Student: The target is a DUF4325 domain-containing protein from Burkholderiales: MISIARDFSLSPAARYRKEGPNSGQRFREELLYPPLAAGQKVIVNLDGAVGYGSSFLEEAFGGLIRSGLTLDELESRLTIESKLATYKNRVWRYIRSAAALARPRG

The starting binder is a nanobody, numbered sequentially along its chain: QVQLQESGGGLVQPGGSLRLSCAASGFTIGDALLSWVRQAPGEGREWVSSIYGPEGSTYYADSVKGRFTIARDNVKNTLYLLMDSLKSDDTAVYYCARFTFSGKGNSWGQGTQVTVSS

Predicted starting complex, target first:
Amino acid sequence: MISIARDFSLSPAARYRKEGPNSGQRFREELLYPPLAAGQKVIVNLDGAVGYGSSFLEEAFGGLIRSGLTLDELESRLTIESKLATYKNRVWRYIRSAAALARPRG
Amino acid sequence: QVQLQESGGGLVQPGGSLRLSCAASGFTIGDALLSWVRQAPGEGREWVSSIYGPEGSTYYADSVKGRFTIARDNVKNTLYLLMDSLKSDDTAVYYCARFTFSGKGNSWGQGTQVTVSS
């Protein structure tokens, strides 16, 4: 459904918009969040880009939790495709970490 | 109070065209993330298109690329969806939506029916 390399940037980089045009914040807000917020199932393909830093991936995907989507919604709606299993695993680790931080301690 | 009101739906033959309108009040559309979302009978919602920011960056679902155009008129505070080359699969209720990035305060219109039938 969404290819980062095709639909966003060959060189995704940085966390926030203020740091550059190919940031995780911009990808999340403009491409990723609208279909997920609509309730649609979304496939994100990570292949073909030059690579991904942790700030980009954590903001793009962990930021979905901070934007009000729940872990259950993401587990049911979001699919990550990557030839490099480490990127897929890191994305889900970031999502789950963000969900854990959002829970009240008590 | 944020309000969104869709209009312009109707019955059209395959290959036909329609223009949907979404009149917005209670916020300035030029700064917002505005989207069209559709829902066919008995199906889940499908995001169709978005427009965002002062530069008017536009995004389209693969199912409508090359056939649909999202546009806005900041003076009339109105969002549009120009639909060409309509197919039976485009039959749905079309909703205008304003998404906030926190999820809090997302707003939806009432919907307008588009029916593509011979």
């Amino acid at each position: 459904m969404i290819s980062i390399a095709r639909d966003f940037s060959l060189s995704p980089a940085a966390r926030y918009r203020k740091e550059g045009p190919n940031s995780g914040q911009r990808f999340r807000e403009e491409l990723l969040y609208p279909p997920l917020a609509a309730g649609q199932k979304v496939i994100v393909n990570l292949d073909g880009a030059v690579g991904y830093g942790s700030s980009f991936l954590e903001e793009a995907f962990g930021g979905l939790i901070r934007s009000g989507l729940t872990l259950d919604e993401l587990e049911s709606r979001l699919t990550i495709e990557s030839k490099l299993a480490t990127y897929k695993n890191r994305v889900w680790r970031y999502i789950r970490s963000a969900a854990a931080l959002a829970r009240p301690r008590g | 109070q944020v309000q969104l009101q869709e209009s312009g739906g109707g019955l059209v033959q395959p290959g036909g065209s329609l223009r949907l309108s979404c009149a917005a009040s209670g916020f300035t559309i030029g700064d917002a993330l505005l989207s069209w979302v559709r829902q066919a009978p008995g199906e889940g919602r499908e995001w169709v298109s978005s427009i965002y920011g002062p530069e008017g960056s536009t995004y389209y679902a693969d199912s409508v690329k090359g056939r649909f155009t999202i546009a806005r008129d900041n003076v009339k505070n109105t969002l549009y969806l120009l639909m060409d080359s309509l197919k039976s699969d485009d039959t749905a209720v079309y909703y205008c939506a304003r998404f906030t990035f926190s999820g809090k305060g997302n707003s939806w219109g009432q919907g307008t029916q588009v029916t593509v039938s011979s």

Where do they meet?

Tutor: On a mostly helical surface. The binder's framework and CDR3 cover a largely nonpolar patch formed by target Tyr33, Pro34, Pro35, Ala37 and Ala38. CDR2 faces target Arg17, Arg26 and Glu30, while CDR3 also reaches target Ser67. All structures and binding changes here are computed predictions, not measurements.

Student: Binder Tyr52 rests against target Arg17 and Glu30. What does Y52H do?

Tutor: It ranks far worse than the start, our template, and has no reliable pose. The smaller histidine may cover those long side chains poorly.

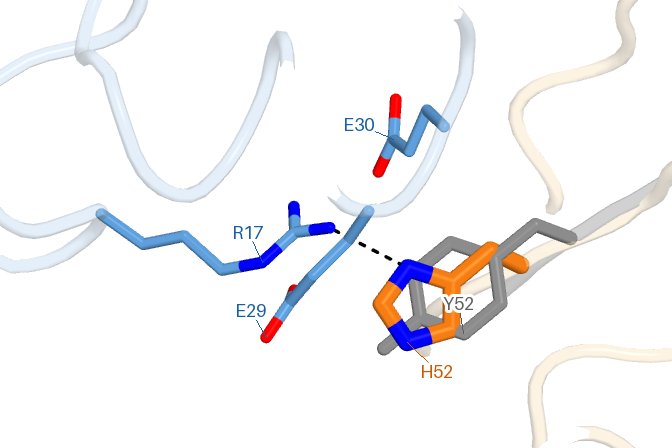
Y52H is shown with the old side chain gray, the new one orange, and target Arg17, Glu29 and Glu30 blue. The close-ups each come from a single predicted structure, whose polar contacts are dashed; the text counts only contacts that most of the models share.

Student: What about F99V/F101Y/S102T? Binder Phe99 covers target Tyr33, Pro34 and Ala37, Phe101 meets target Glu29 and Ser67, and Ser102 grazes that serine.

Tutor: This variant ranks far worse and cannot be placed confidently. Valine may underfill the nonpolar patch, though no substitution is isolated.

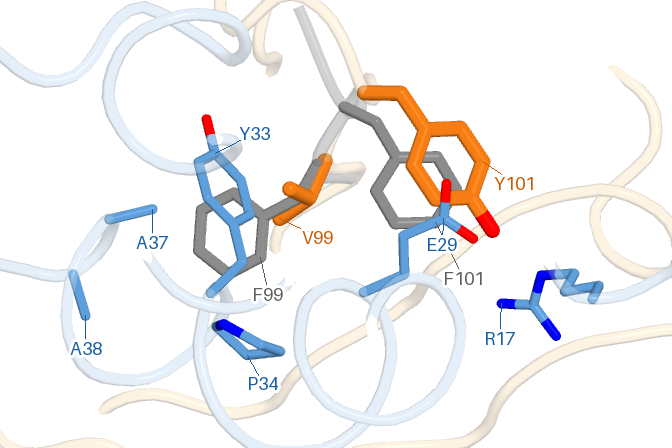
F99V/F101Y is overlaid on the template's pose near target Glu29, Tyr33, Pro34 and Ala37.

Student: Binder Tyr59 hydrogen-bonds to target Arg26 and Glu30 and leans on target Leu31. How does Y59W/F101E/S102Y fare?

Tutor: It is expected to reduce affinity greatly. No dependable pose emerges, but glutamate at 101 could be repelled by target Glu29.

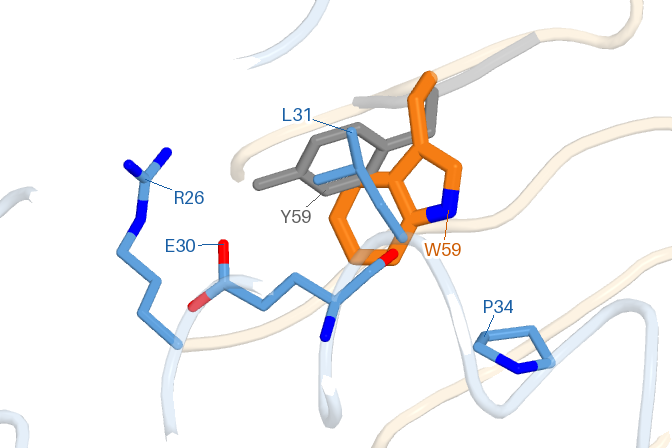
Y59W is overlaid on the template's pose beside target Arg26, Glu30 and Leu31.

Student: And S50T/Y59R/F99Y? Besides those two aromatics, it changes binder Ser50, which just reaches target Pro34.

Tutor: It ranks far worse, with its placement uncertain. One possible cost is burying Tyr99's hydroxyl against a nonpolar target surface.

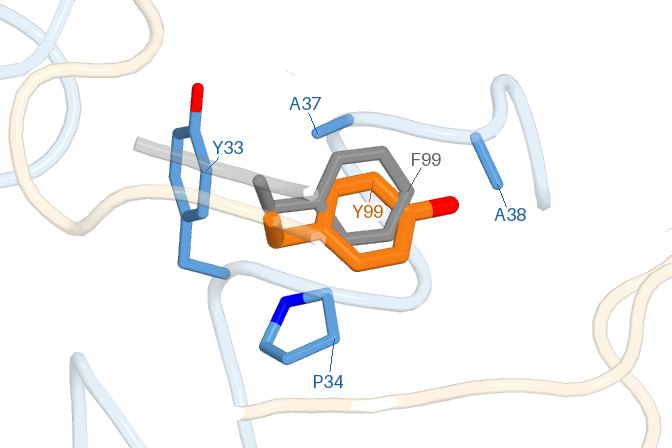
F99Y is shown with target Tyr33, Pro34, Ala37 and Ala38.

Student: Binder Ser35 also skims target Pro34. What happens with S35G/Y59R/S102T?

Tutor: It ranks better and becomes the template. Gly35 has no steady contact, Thr102 grazes target Arg66, and binder Phe101 gains packing against target Tyr33. Arg59 still touches target Leu31, but loses the hydrogen bonds and approaches the like charge of target Arg26. Improved CDR3 packing may outweigh that cost, though the credit cannot be assigned.

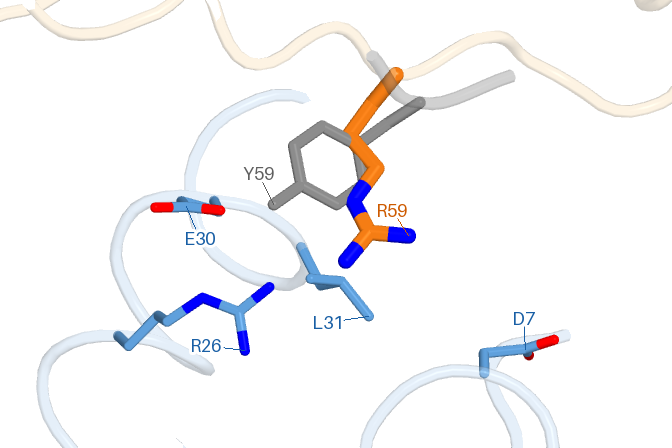
Y59R is shown with target Arg26, Glu30 and Leu31.

Student: With binder Arg59 beside target Arg26 and Leu31, what does R59W do?

Tutor: It ranks worse. Tryptophan hydrogen-bonds to target Glu30 and lies against it and Leu31, but binder Phe101 loses target Tyr33. The bulky ring may shift the binder at CDR3's expense.

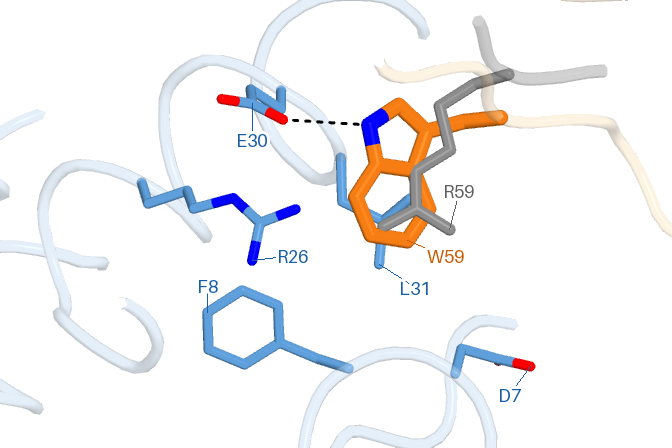
R59W is shown with target Arg26, Glu30 and Leu31.

Student: What about S57Y/T100A/F101N? Binder Ser57 brushes target Glu30, Thr100's backbone hydrogen-bonds to target Tyr33, and Phe101 lies against target Glu29 and Tyr33.

Tutor: Reduced affinity is expected. Tyr57 packs against target Glu30, while Ala100 and Asn101 keep their predecessors' partners, so the contacts do not explain the drop.

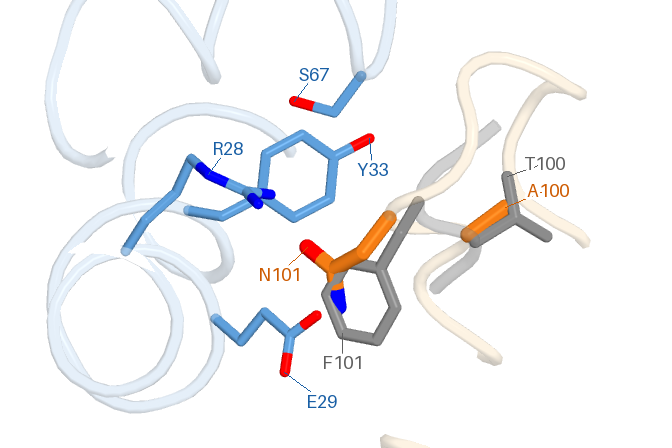
T100A/F101N is shown with target Glu29, Tyr33 and Ser67.

Student: And S50D/T102S/G103Q? Binder Ser50 and Thr102 make only glancing contacts, while Gly103 bonds backbone to backbone with target Ser67.

Tutor: That ranks far worse and yields no trustworthy pose. Aspartate may bury a charge near target Pro34, or glutamine may disturb the loop's shape.

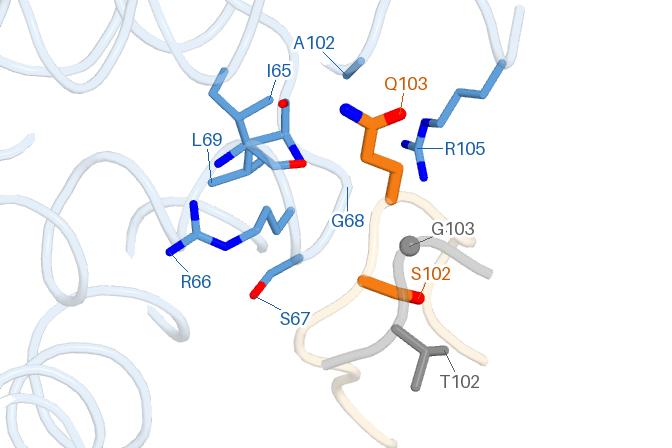
T102S/G103Q is overlaid on the template's pose near target Arg66, Ser67 and Gly68.

Student: What if R59A trims the side chain that touches target Leu31?

Tutor: The variant ranks worse. Alanine only grazes target Glu30. Binder Tyr52 shifts from target Glu30 to Glu29, Phe99 loses target Pro34, and Asn106 loses its hydrogen bond to target Tyr33, which binder Leu33 now touches. Position 59 seems to help seat the whole interface.

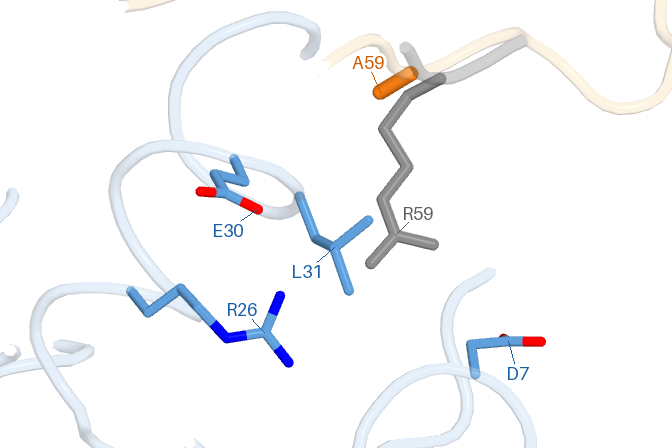
R59A is shown with target Arg26, Glu30 and Leu31.

Student: S50F/Y52T/F101N changes the serine near target Pro34 and the rings on target Arg17 and Glu29. What follows?

Tutor: A large reduction in affinity is expected, and the pose is unresolved. Losing both rings may cost packing, while Phe50 could crowd the interface.

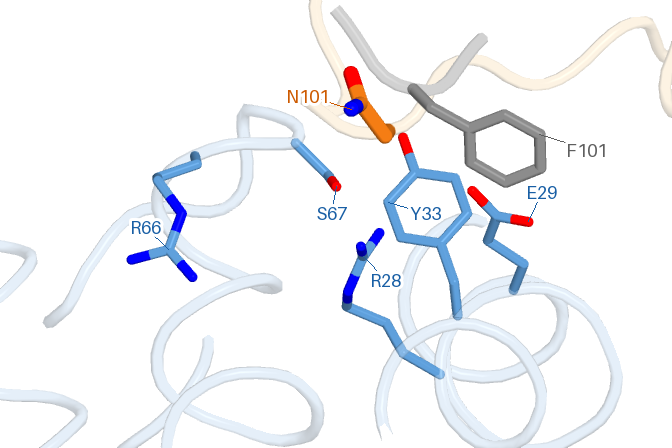
F101N is overlaid on the template's pose near target Glu29, Tyr33 and Ser67.

Student: How about G30S/R59Y/T102N? Binder Gly30 has no steady contact, Arg59 sits by target Arg26 and Leu31, and Thr102 skims target Arg66.

Tutor: This is expected to enhance affinity and becomes the template. Tyr59 regains its hydrogen bonds to target Arg26 and Glu30, and the charge conflict disappears. Ser30 and Asn102 add no contacts, so tyrosine is the likeliest contributor, though it is not isolated.

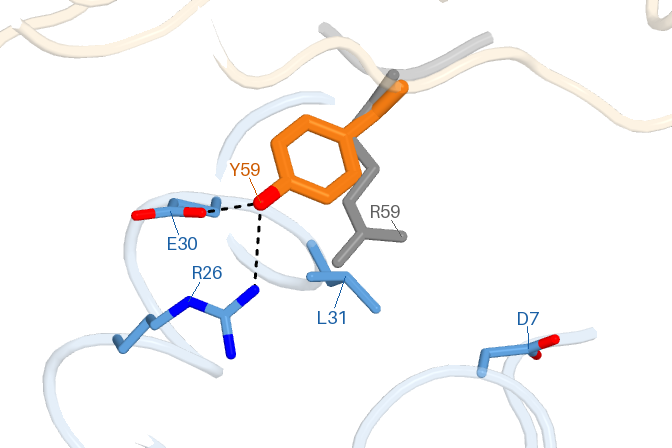
R59Y is shown with target Arg26, Glu30 and Leu31.

Student: And Y59F/F99V/N106D? It alters that tyrosine, the ring on the nonpolar patch, and binder Asn106, which hydrogen-bonds to target Tyr33.

Tutor: It ranks far worse, without a credible pose. Phe59 lacks the bonding hydroxyl, Val99 offers less surface, and Asp106's side chain cannot donate a hydrogen bond. Any of these could matter.

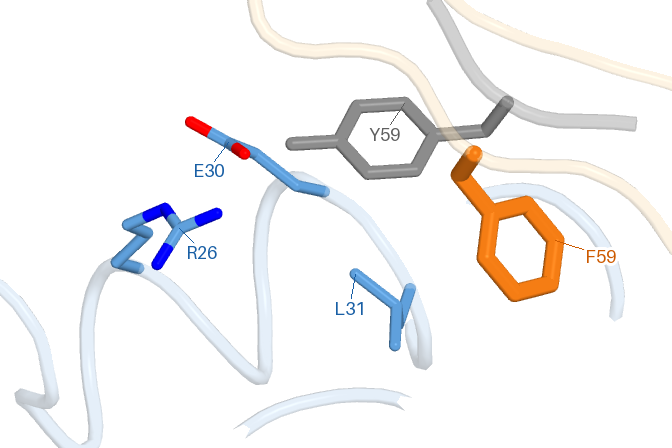
Y59F is shown with target Arg26, Glu30 and Leu31.

Student: What of S57M/F99I/G103H, at the positions facing target Glu30, the nonpolar patch and target Ser67?

Tutor: It ranks far worse. Met57 makes only faint contacts, Ile99 keeps just target Tyr33, and His103 touches target Gly68 without the backbone bond. Binder Val37 leaves target Ala38, while binder Asp62 and Lys65 form salt bridges with target Arg6 and Asp7. The binder seems to tilt off the nonpolar patch.

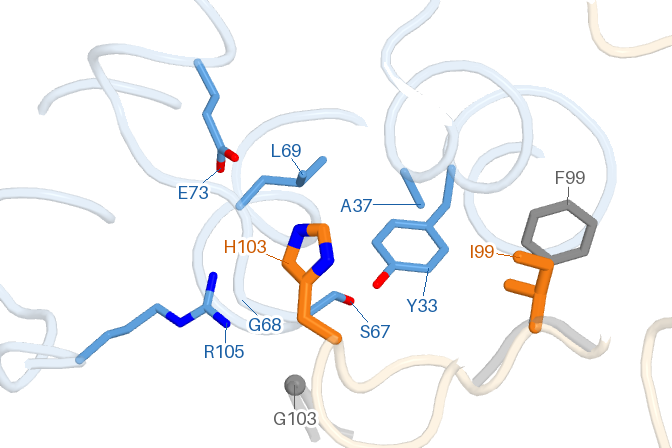
F99I/G103H is shown near target Tyr33, Ser67 and Gly68, with the template overlaid on the new pose.

Student: Y59W/F101L/N102Y replaces the binder's partners for target Glu30, Tyr33 and, marginally, Arg66. How does it compare?

Tutor: Sharply reduced affinity is expected, and its position on the target is unclear. Losing the hydroxyl at 59 and the flat ring at 101 may both contribute.

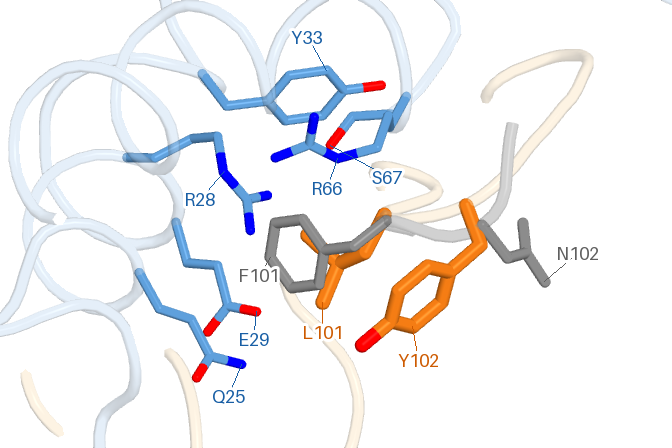
F101L/N102Y is shown with target Glu29, Tyr33 and Arg66.

Student: Binder Tyr52 lies against target Arg17 and Glu30. What does Y52D do?

Tutor: It ranks worse. Aspartate forms a salt bridge with target Arg17 but sits near the negative target Glu30. Repulsion and lost ring packing probably outweigh the new pairing.

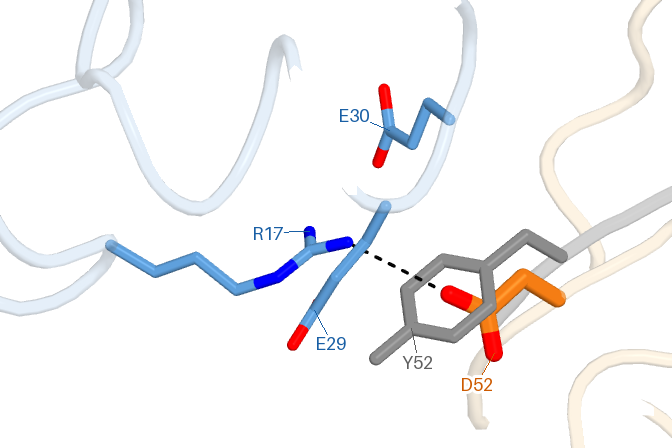
Y52D is shown with target Arg17, Glu29 and Glu30.

Student: And S57G/F101Y/G103R, where the old residues meet target Glu30, Tyr33 and Ser67 respectively?

Tutor: The variant ranks far worse. Gly57 loses contact, and Tyr101 keeps target Glu29 but not Tyr33. Arg103 retains the backbone bond, touches target Leu69 and pairs with target Glu73. Binder Tyr52 gains a hydrogen bond to target Arg17, and binder Asp62 and Lys65 approach target Arg6, one attracted and one repelled. This suggests a shifted, poorer fit despite the added contacts.

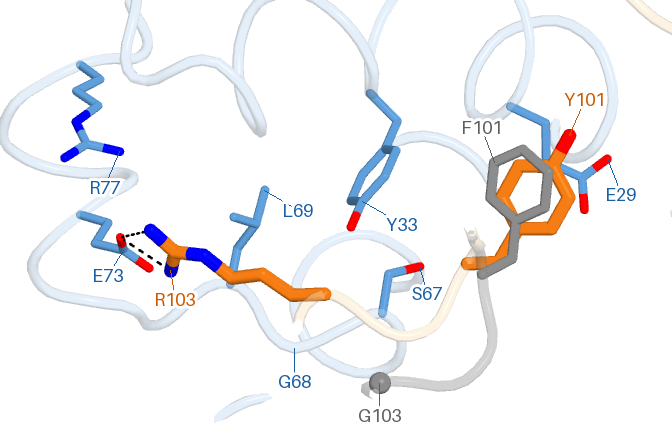
F101Y/G103R is shown near target Glu29, Ser67 and Glu73, with the template overlaid on the new pose.

Student: Binder Ser57 only brushes target Glu30. What about S57N?

Tutor: It ranks better and becomes the template. Asn57 hydrogen-bonds to target Glu30, probably because its amide reaches farther than serine's hydroxyl. Binder Tyr52 also gains a hydrogen bond to target Arg17, although binder Glu55 now lies near the like-charged target Glu30.

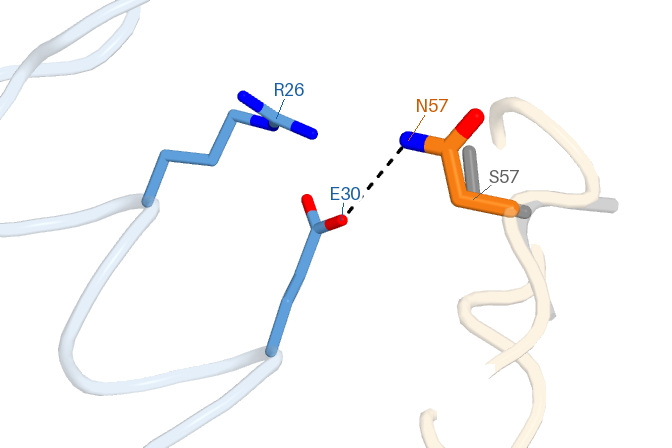
S57N is shown with target Arg26 and Glu30.

Student: How does L33V/N57L/Y59F fare? Binder Leu33 grazes target Glu29 and Pro34, and the other two hydrogen-bond to target Glu30.

Tutor: It ranks far worse, with no settled pose. Nonpolar side chains at 57 and 59 probably leave that glutamate covered but short of partners.

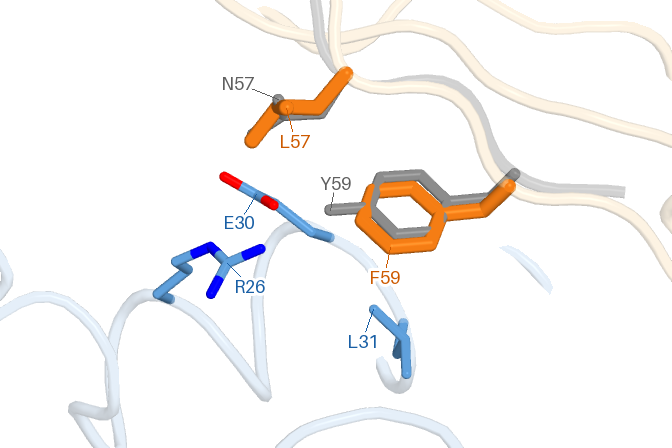
N57L/Y59F is shown with target Arg26, Glu30 and Leu31.

Student: And E55R/T100G/N102D? Binder Glu55 is near target Glu30, Thr100 now skims target Tyr33 and Ser67, and Asn102 brushes target Arg66 and Ser67.

Tutor: It is expected to reduce affinity. Arg55 finds no steady partner, Gly100's backbone bonds to target Tyr33, and Asp102 merely grazes target Arg66. Binder Tyr52 loses its hydrogen bond and Phe101 its packing on target Tyr33. Those losses may outweigh the relief of repulsion.

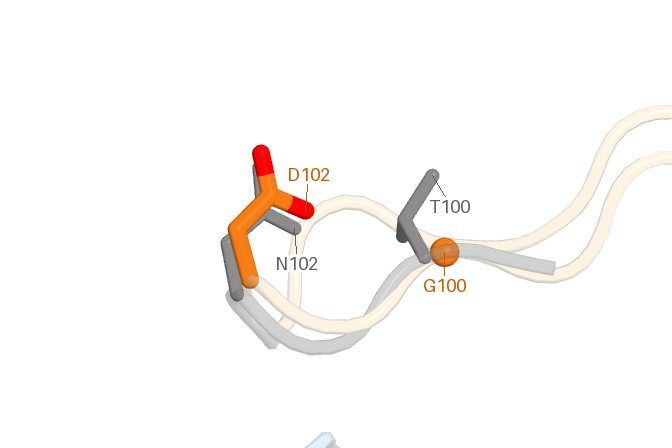
T100G/N102D is shown with no target residue close enough to draw.

Student: Which design ranks best overall?

Tutor: The one carrying G30S/S35G/S57N/S102N, which ranks far better than the start and has a confidently predicted interface: QVQLQESGGGLVQPGGSLRLSCAASGFTISDALLGWVRQAPGEGREWVSSIYGPEGNTYYADSVKGRFTIARDNVKNTLYLLMDSLKSDDTAVYYCARFTFNGKGNSWGQGTQVTVSS

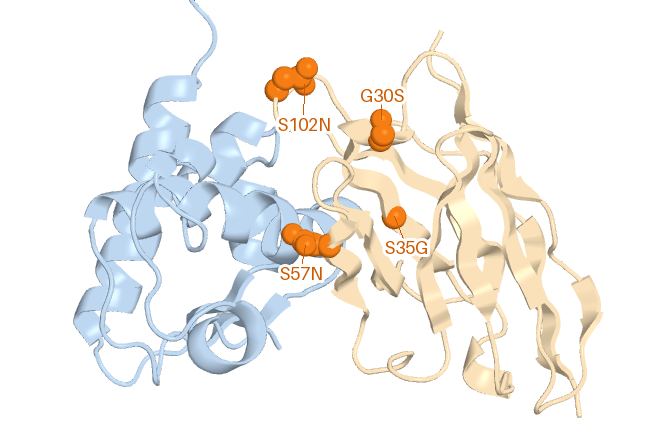
The whole complex shows the target pale blue, the binder pale orange, and side chains that differ from the start as orange spheres.

Student: What does this target want from a binder?

Tutor: The predictions favor nonpolar cover for the target patch from Tyr33 to Ala38, supplied by binder Phe99 and the unvaried framework residues Val37, Trp47 and Trp108. In CDR3 they favor Phe101 against target Glu29 and Tyr33, Asn106 bonding to that tyrosine, and Gly103 against the backbone of target Ser67, though these positions change only in combinations.

Around target Arg17, Arg26 and Glu30, they favor neutral hydrogen-bonding side chains: tyrosines at binder positions 52 and 59, and asparagine at 57. They disfavor histidine or aspartate at 52, alanine or tryptophan at 59, and salt bridges gained at the expense of existing packing.